An exposed phenylalanine sits in a loop of the target, a Rieske domain-containing protein from Flavobacteriales, and the first and third helices of an 82-residue minibinder gather around its ring. All structures here come from a model, and every effect on binding is predicted from them rather than measured.

Target sequence: MKTPIFILLIFVALSCSNSDDNNPNLPDVAVNKTLYLNNPSNNNLLFAGGYVEINGGIKGIVVYRGNNDTFYAYDLACPHLAVDSCDKMIIEDGIFLVCTCDNTKFALALGGAPQSDTKYAAKAYNVIQEGKKLIITNY

Starting binder: SEKEEIFRLNRELSEEMAKLEDPELSNEERITRLNIMEKNAKKAKKKYEKSDSEYAKAFVKALENDVALYKVLIEILKKAMQ

Modelled complex:
């Protein structure tokens, strides 16, 4: 069997359902945000690899346009640390969320998958597109 | 037009990335395709990096992110083949 590393990385997107209901490090915060793709402030979301940061969630939310016109939304709270122990994550090179307290990285294109031995991924929110409207929720 | 070309180039790269999900591809084939995608993304960036249009500015930023992603994926695949 061919090595499945790339296939595993691709299939992480199918596990977006691990939306951190089982993550004791992070509080539950209701999220219901709307973005409009025709707003110039969101022009980065017109292209794969583009992202914007918005207020909301625990420590802010990054909205990322992946391939196949799929959108992802992640909380900027470090998922593997106590919520008050670290500032929000930063975006490095446009492809990683980085927890500045310990340099742990989470891949934007891979469903927020950790790039180290932690079992927690970046906390993800649902994104539904209705025309030019993106609706970001956790219910 | 410039806008039409930008959106066409963006769609082409996204489609090529999606094709890498095919489980029948070898990792060597994935790397070959990623190298071509990296070259094409860099060429597109160079073509539009001096444009004043807001669509071109956003596209160039996305291409920079795409190039970084392709490089990381190539290294991951090379490591998995060792």
């Amino acid at each position: 069997m061919k090595t499945p590393i790339f296939i595993l990385l691709i299939f992480v997107a199918l596990s977006c359902s691990n939306s951190d209901d089982n993550n004791p490090n992070l509080p539950d915060v209701a999220v219901n945000k709307t973005l409009y793709l025709n707003n110039p402030s969101n022009n980065n979301l017109l292209f794969a690899g583009g992202y914007v940061e918005i207020n909301g969630g625990i420590k802010g939310i990054v909205v990322y346009r992946g391939n196949n016109d799929t959108f992802y939304a992640y909380d900027l709270a470090c998922p593997h640390l106590a919520v008050d122990s670290c500032d929000k994550m930063i975006i490095e090179d446009g492809i990683f969320l980085v927890c500045t307290c310990d340099n742990t990285k989470f891949a934007l294109a891979l469903g927020g998958a950790p790039q180290s031995d932690t079992k927690y991924a970046a906390k993800a929110y649902n994104v539904i597109q209705e025309g030019k409207k993106l609706i970001i929720t956790n219910y | 037009s410039e806008k039409e070309e930008i959106f066409r180039l963006n769609r082409e790269l996204s489609e090529e990335m999606a094709k890498l999900e095919d489980p029948e591809l070898s990792n060597e084939e994935r790397i070959t395709r990623l190298n071509i995608m990296e070259k094409n993304a860099k060429k597109a960036k160079k073509k539009y990096e001096k444009s004043d249009s807001e669509y071109a500015k956003a596209f160039v930023k996305a291409l920079e992110n795409d190039v970084a992603l392709y490089k990381v994926l190539i290294e991951i695949l090379k490591k998995a083949m060792q």

That phenylalanine is target F47. Each variant below makes substitutions in the binder and is compared with the parent sequence, the best design so far.

## Variant 1: A68→Q

Binder A68, in helix 3, rests against target I95. With glutamine there, predicted binding is stronger. Q68 keeps the I95 contact and also reaches target D93, probably because its longer side chain offers a nonpolar stem to one and a polar tip to the other. Q68 is carried forward.

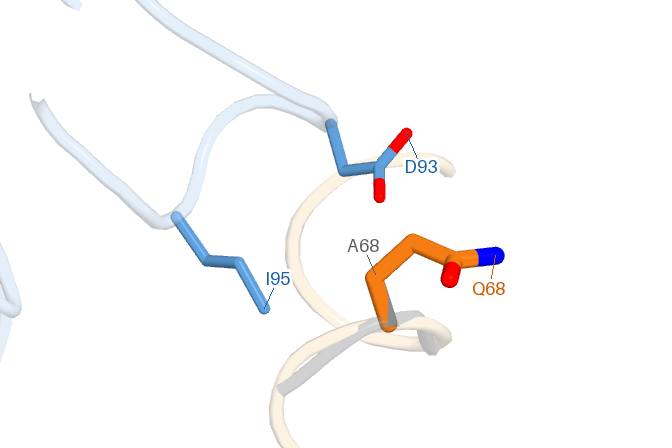
A68→Q beside target D93 and I95, with the old side chain in gray, the new one in orange and target residues in blue. The close-ups each come from a single predicted structure, whose polar contacts are dashed; some don't hold up in repeat predictions, and the text doesn't count them.

## Variant 2: F59→V

Valine replaces a helix 3 phenylalanine that lies against target F47. The variant ranks lower and is dropped. V59 still touches F47, as binder Y55 now does, but binder I76 loses target L9. A small branched side chain likely covers the target's ring less well.

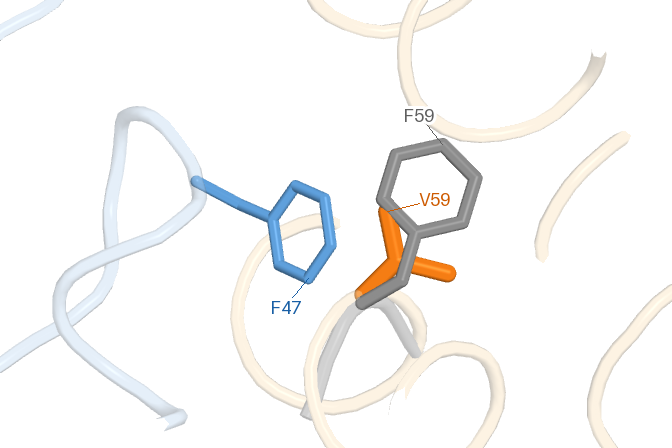
F59→V next to target F47.

## Variant 3: N10→D

In helix 1, binder N10 touches target F47 and hydrogen-bonds to the backbone of target A48. Aspartate is expected to help, and it enters the parent sequence. The contacts are unchanged and do not explain the gain, though a carboxylate may accept a stronger hydrogen bond than a similarly shaped amide.

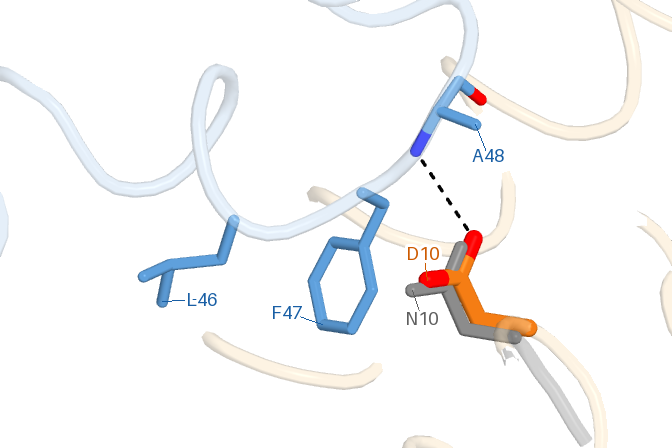
N10→D with target L46, F47 and A48.

## Variant 4: N27→Y

Binder N27, in helix 2, only grazes target P4 and I5. Tyrosine leaves predicted binding about the same. Its ring does settle against P4, but this added contact apparently contributes little, and N27 stays.

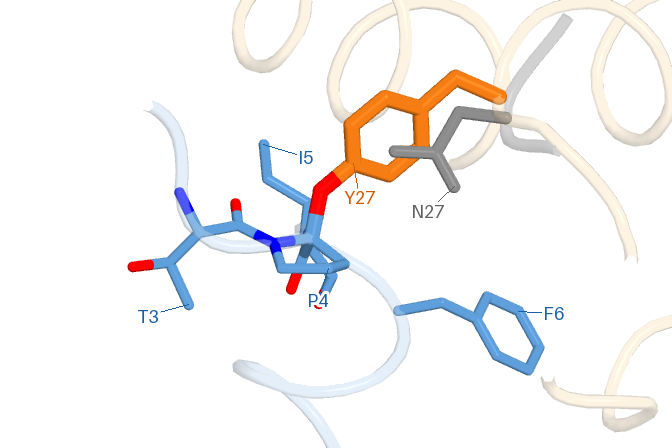
N27→Y near target T3, P4, I5 and F6.

## Variant 5: F7→I

Binder F7 extends from helix 1 to target L46 and F47. Predicted binding is weaker with isoleucine, so F7 is retained. Although hydrophobic, I7 seems too short to bridge the gap and makes no lasting target contact. A new hydrogen bond from the binder's S14 backbone to target N67 does not make up the difference.

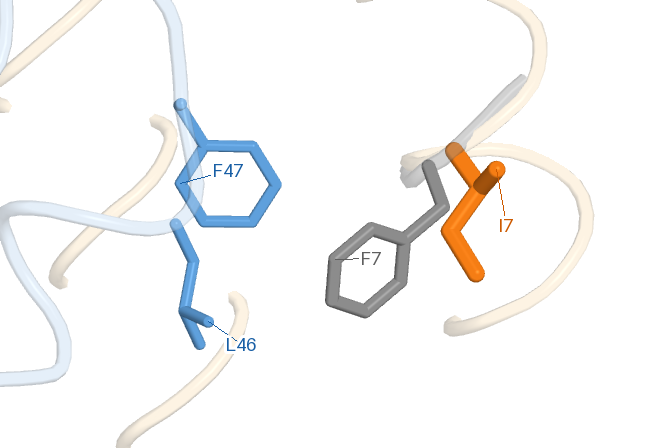
F7→I beside target L46 and F47.

## Variant 6: D10→W and S14→Y

Two large aromatics enter helix 1, where D10 contacts target F47 and the A48 backbone, and S14 brushes target A48 and N67. The pair ranks far lower and is discarded. No reliable binding pose emerges. Crowding or loss of the backbone hydrogen bond could be responsible, but the substitutions cannot be judged separately.

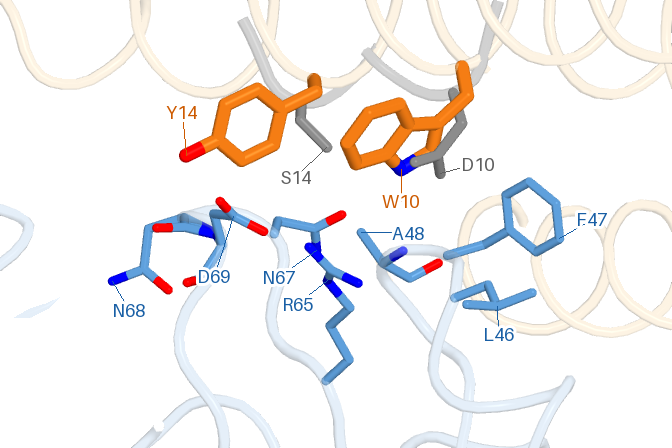
D10→W and S14→Y among target residues including F47, A48 and N67.

## Variant 7: R30→V and L77→V

Binder R30, in helix 2, leans on target P4 and F6, while L77, in helix 3, skims target I5 and F6. With valine at both positions, the ranking hardly moves. Neither valine holds a target contact, suggesting that the original contacts matter little. The parent sequence stands.

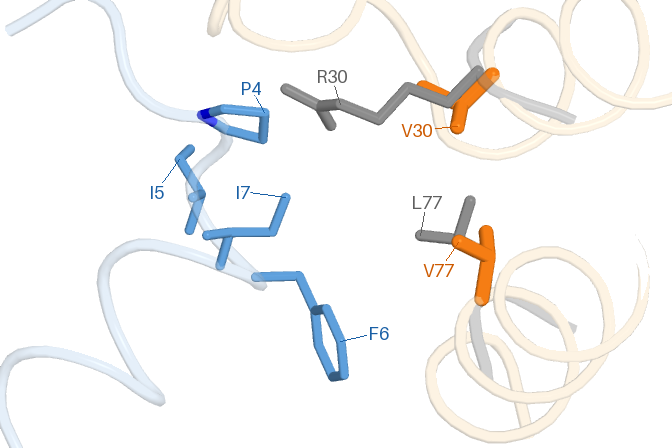
R30→V and L77→V near target P4, I5, F6 and I7.

## Variant 8: N65→F and L77→V

In helix 3, binder N65 fits against target G49 and G94 and hydrogen-bonds to the G49 backbone; L77 lightly touches target I5 and F6. Together, these substitutions are expected to hurt and are not kept. F65 meets target Y51, D93 and G94 without the hydrogen bond, and V77 grazes F6. The missing bond is a plausible cause, although position 65 is not changed alone here.

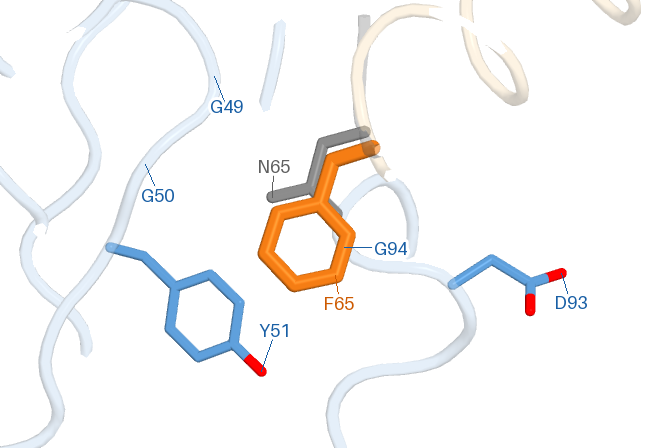
N65→F with target G49, G50, Y51, D93 and G94.

## Variant 9: N27→L

Leucine now replaces binder N27, at the fringe of target P4 and I5. Predicted binding is essentially unchanged, and N27 remains. L27 reaches target K2, while binder L20 and L73 lose target F6. These shifts may cancel, or each may count for little.

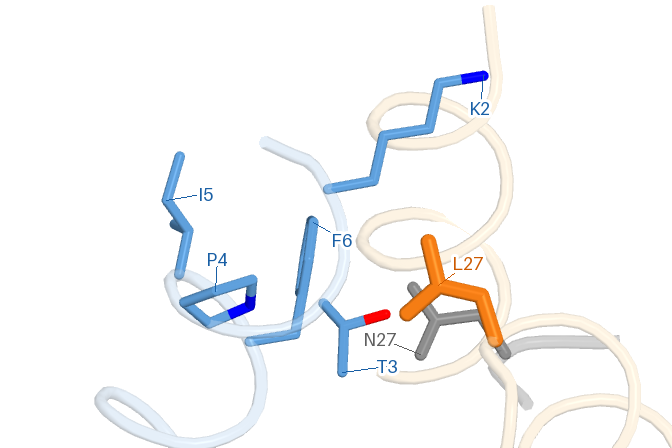
N27→L alongside target residues K2 through F6.

## Variant 10: S14→Y and Q68→W

Binder S14 has only glancing contact with target A48 and N67, whereas Q68 lies against target D93 and I95. With both made aromatic, predicted binding is far weaker, and neither is adopted. The model cannot place the binder with confidence. Tyrosine 14, shared with variant 6, is a suspect, but either variant's tryptophan could also be responsible.

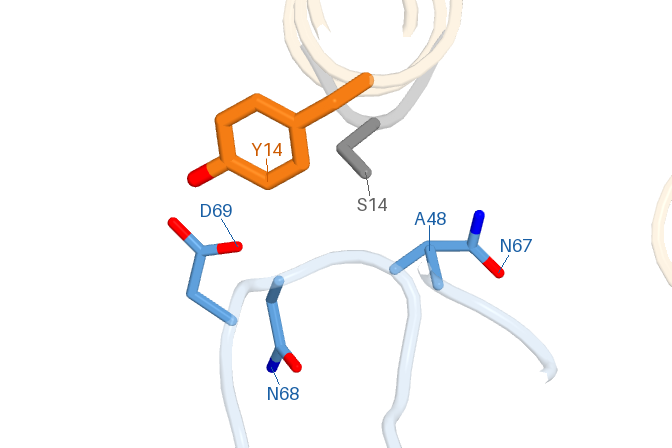
S14→Y near target A48, N67, N68 and D69.

## Variant 11: N65→Q

This substitution adds one methylene to the binder side chain that touches target G49 and G94 and bonds to the G49 backbone. The variant ranks far lower, so N65 stays. Q65 contacts target Y51 and G94, and binder L69 gains target I95, but the hydrogen bond disappears, as it does with phenylalanine. Asparagine's exact reach probably matters against these glycines. The contacts do not explain why glutamine fares worse than variant 8.

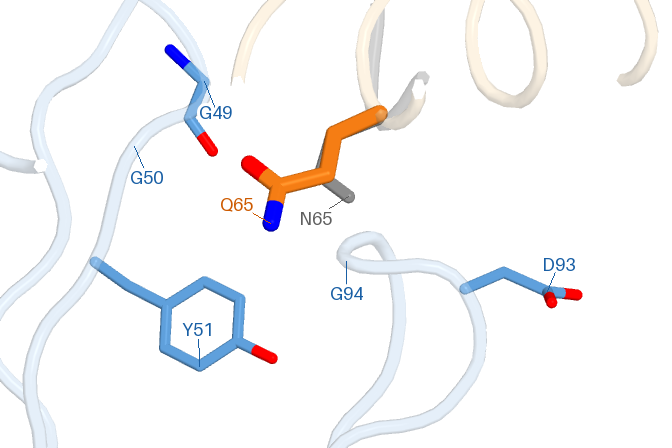
N65→Q with target G49, G50, Y51, D93 and G94.

## Variant 12: P23→N and F59→M

Binder P23, in a loop, touches target I7, and F59 touches target F47. Predicted binding weakens when both are replaced, and the pair is set aside. Each new residue keeps its partner, but binder F7 loses target L46. As with valine, removing the ring at 59 may be costly, though losing proline's rigidity could contribute too.

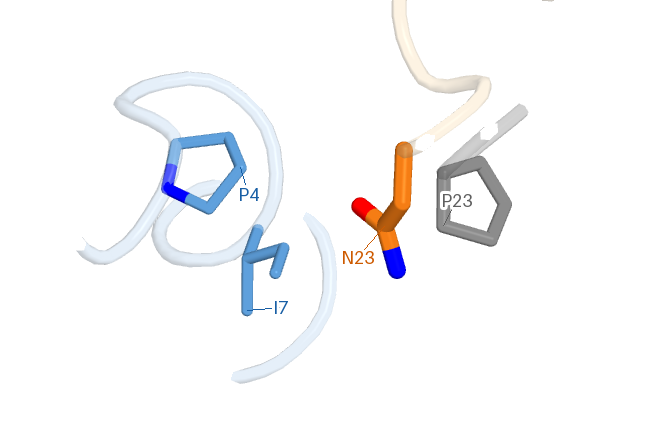
P23→N beside target P4 and I7.

## Variant 13: S14→V and V72→F

Binder S14 sits at the edge of target A48 and N67, while V72, in helix 3, meets target I95 and F96. This variant ranks higher, and both substitutions join the parent sequence. F72 keeps those partners and extends to target A107, L110 and Q115; V14 only brushes target A48, N67 and D69. Target N67 also gains a hydrogen bond from binder D66 and a contact with binder L69. Fuller coverage of a largely hydrophobic patch is a plausible explanation, but neither substitution is tested alone.

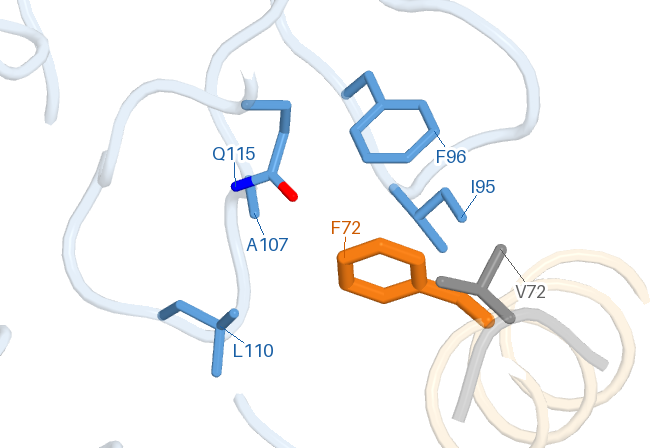
V72→F with target I95, F96, A107, L110 and Q115.

## Variant 14: I36→N

Binder I36, in helix 2, has no lasting contact with the target. Asparagine makes no appreciable difference to predicted binding and is not kept. It also stays clear of the target, which likely explains the indifference.

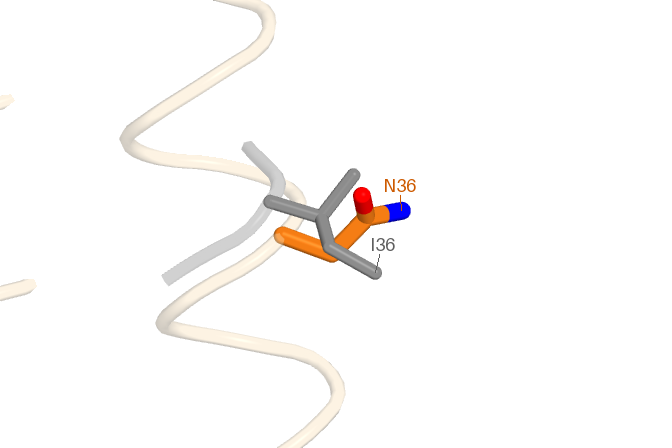
I36→N, with no target residue close enough to draw.

## Variant 15: A62→G

Glycine removes a helix 3 methyl group that touches target F47. The variant ranks about level with the parent sequence, which keeps A62. G62 merely skims target A48, G49 and G50, so the larger binder side chains around F47 probably provide enough cover.

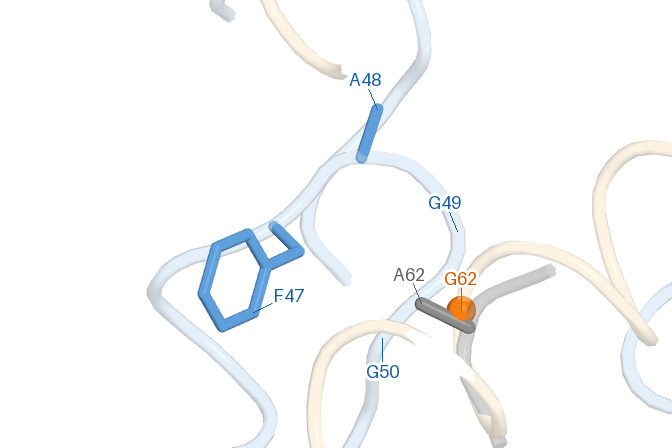
A62→G near target F47, A48, G49 and G50.

## Variant 16: D10→L

Leucine replaces the binder aspartate that touches target F47 and bonds to the A48 backbone. It is expected to hurt greatly, and D10 is retained. No dependable pose is found. Leucine's side chain cannot accept a hydrogen bond, nor can tryptophan's in variant 6, whereas asparagine and aspartate can. That pattern suggests a need for a compact acceptor.

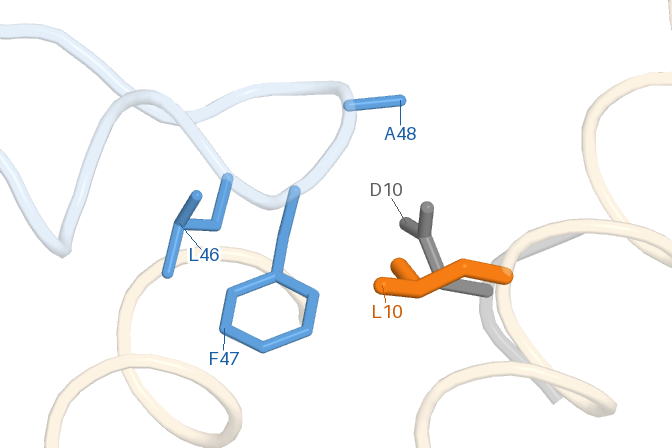
D10→L laid onto the earlier design's pose, with target L46, F47 and A48.

## Variant 17: E21→I and F59→V

Binder E21, in helix 1, rests on target F6, and F59 on target F47. Predicted binding is much weaker for this pair, which is dropped. The pose is too uncertain to assign contacts. Since F59→V alone causes a smaller setback in an earlier parent sequence, E21→I may add to the cost.

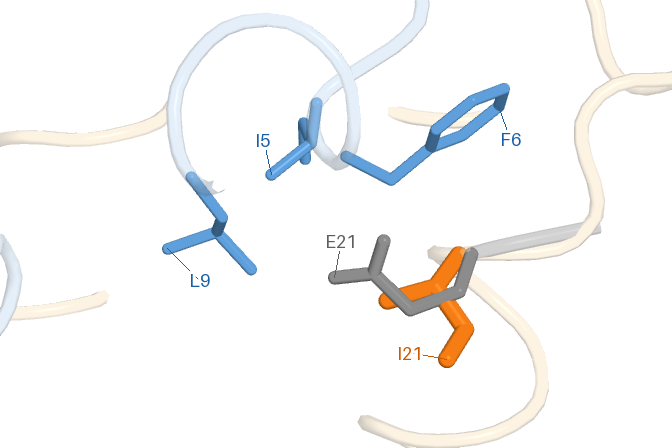
E21→I laid onto the earlier design's pose, near target I5, F6 and L9.

## Variant 18: A58→L and L69→M

Along helix 3, binder A58 contacts target N43 and F47, and L69 contacts target N67. The combination ranks lower and is not adopted. L58 adds target N44, M69 shifts to target I95 and A109, and binder V14 settles against target D69. However, binder F7 loses target L46, and binder A62 loses F47. One or both substitutions may disturb the fit around F47 enough to outweigh the new contacts.

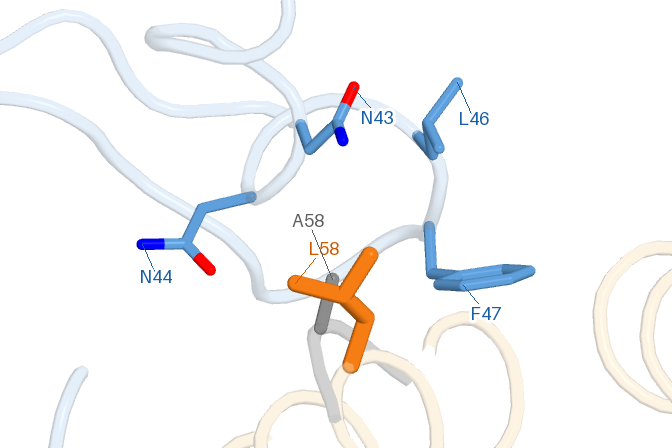
A58→L with target N43, N44, L46 and F47.

## Variant 19: S26→Q

Binder S26, in a loop, lies against target K2. Glutamine is expected to be roughly neutral, and S26 stays. Q26 only grazes target M1, and this probably flexible chain end seems to offer little grip.

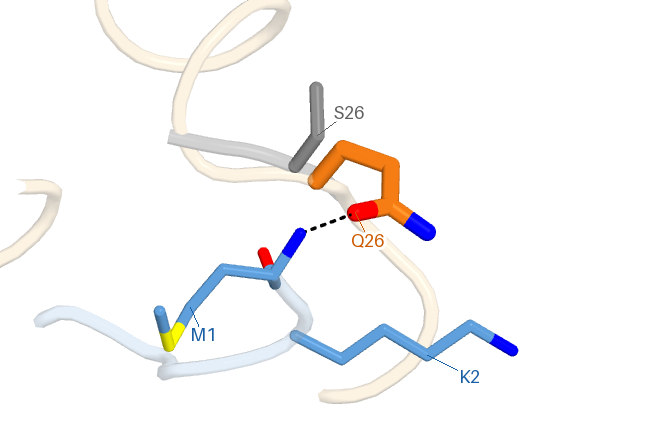
S26→Q beside target M1 and K2.

## What the predictions favor

The best design is variant 13, which carries N10→D, S14→V, A68→Q and V72→F. It ranks far higher than the starting binder, and its interface is predicted with confidence.

Final binder: SEKEEIFRLDRELVEEMAKLEDPELSNEERITRLNIMEKNAKKAKKKYEKSDSEYAKAFVKALENDVQLYKFLIEILKKAMQ

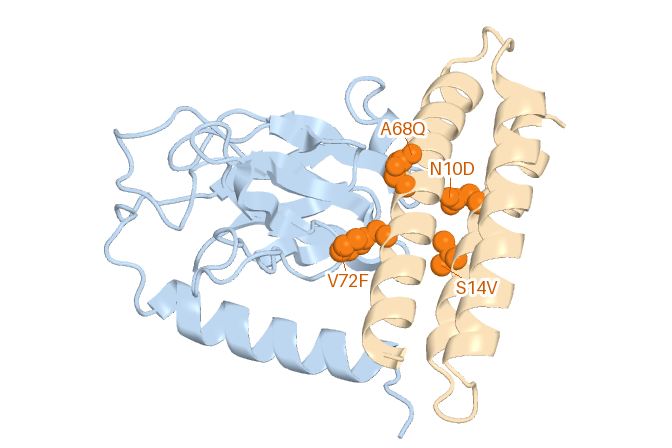
The whole final complex, with the target in pale blue, the binder in pale orange and side chains that differ from the start as orange spheres.

The predictions favor a binder that surrounds target L46 and F47, with aromatic rings at binder positions 7 and 59. They also favor short polar side chains that bond to the neighboring backbone: aspartate at 10 for target A48, and asparagine at 65 for target G49. Glutamine at 68 suits target D93 and I95, while phenylalanine at 72, favored together with valine at 14, covers the patch around target F96.

Avoid shrinking the rings at 7 and 59, making 10 hydrophobic or lengthening 65. Tyrosine at 14 and extra bulk at 58 deserve caution, although both appear only in paired substitutions. The changes tried at binder positions 26, 27, 30 and 77, facing the target's N-terminus, offer no predicted gain.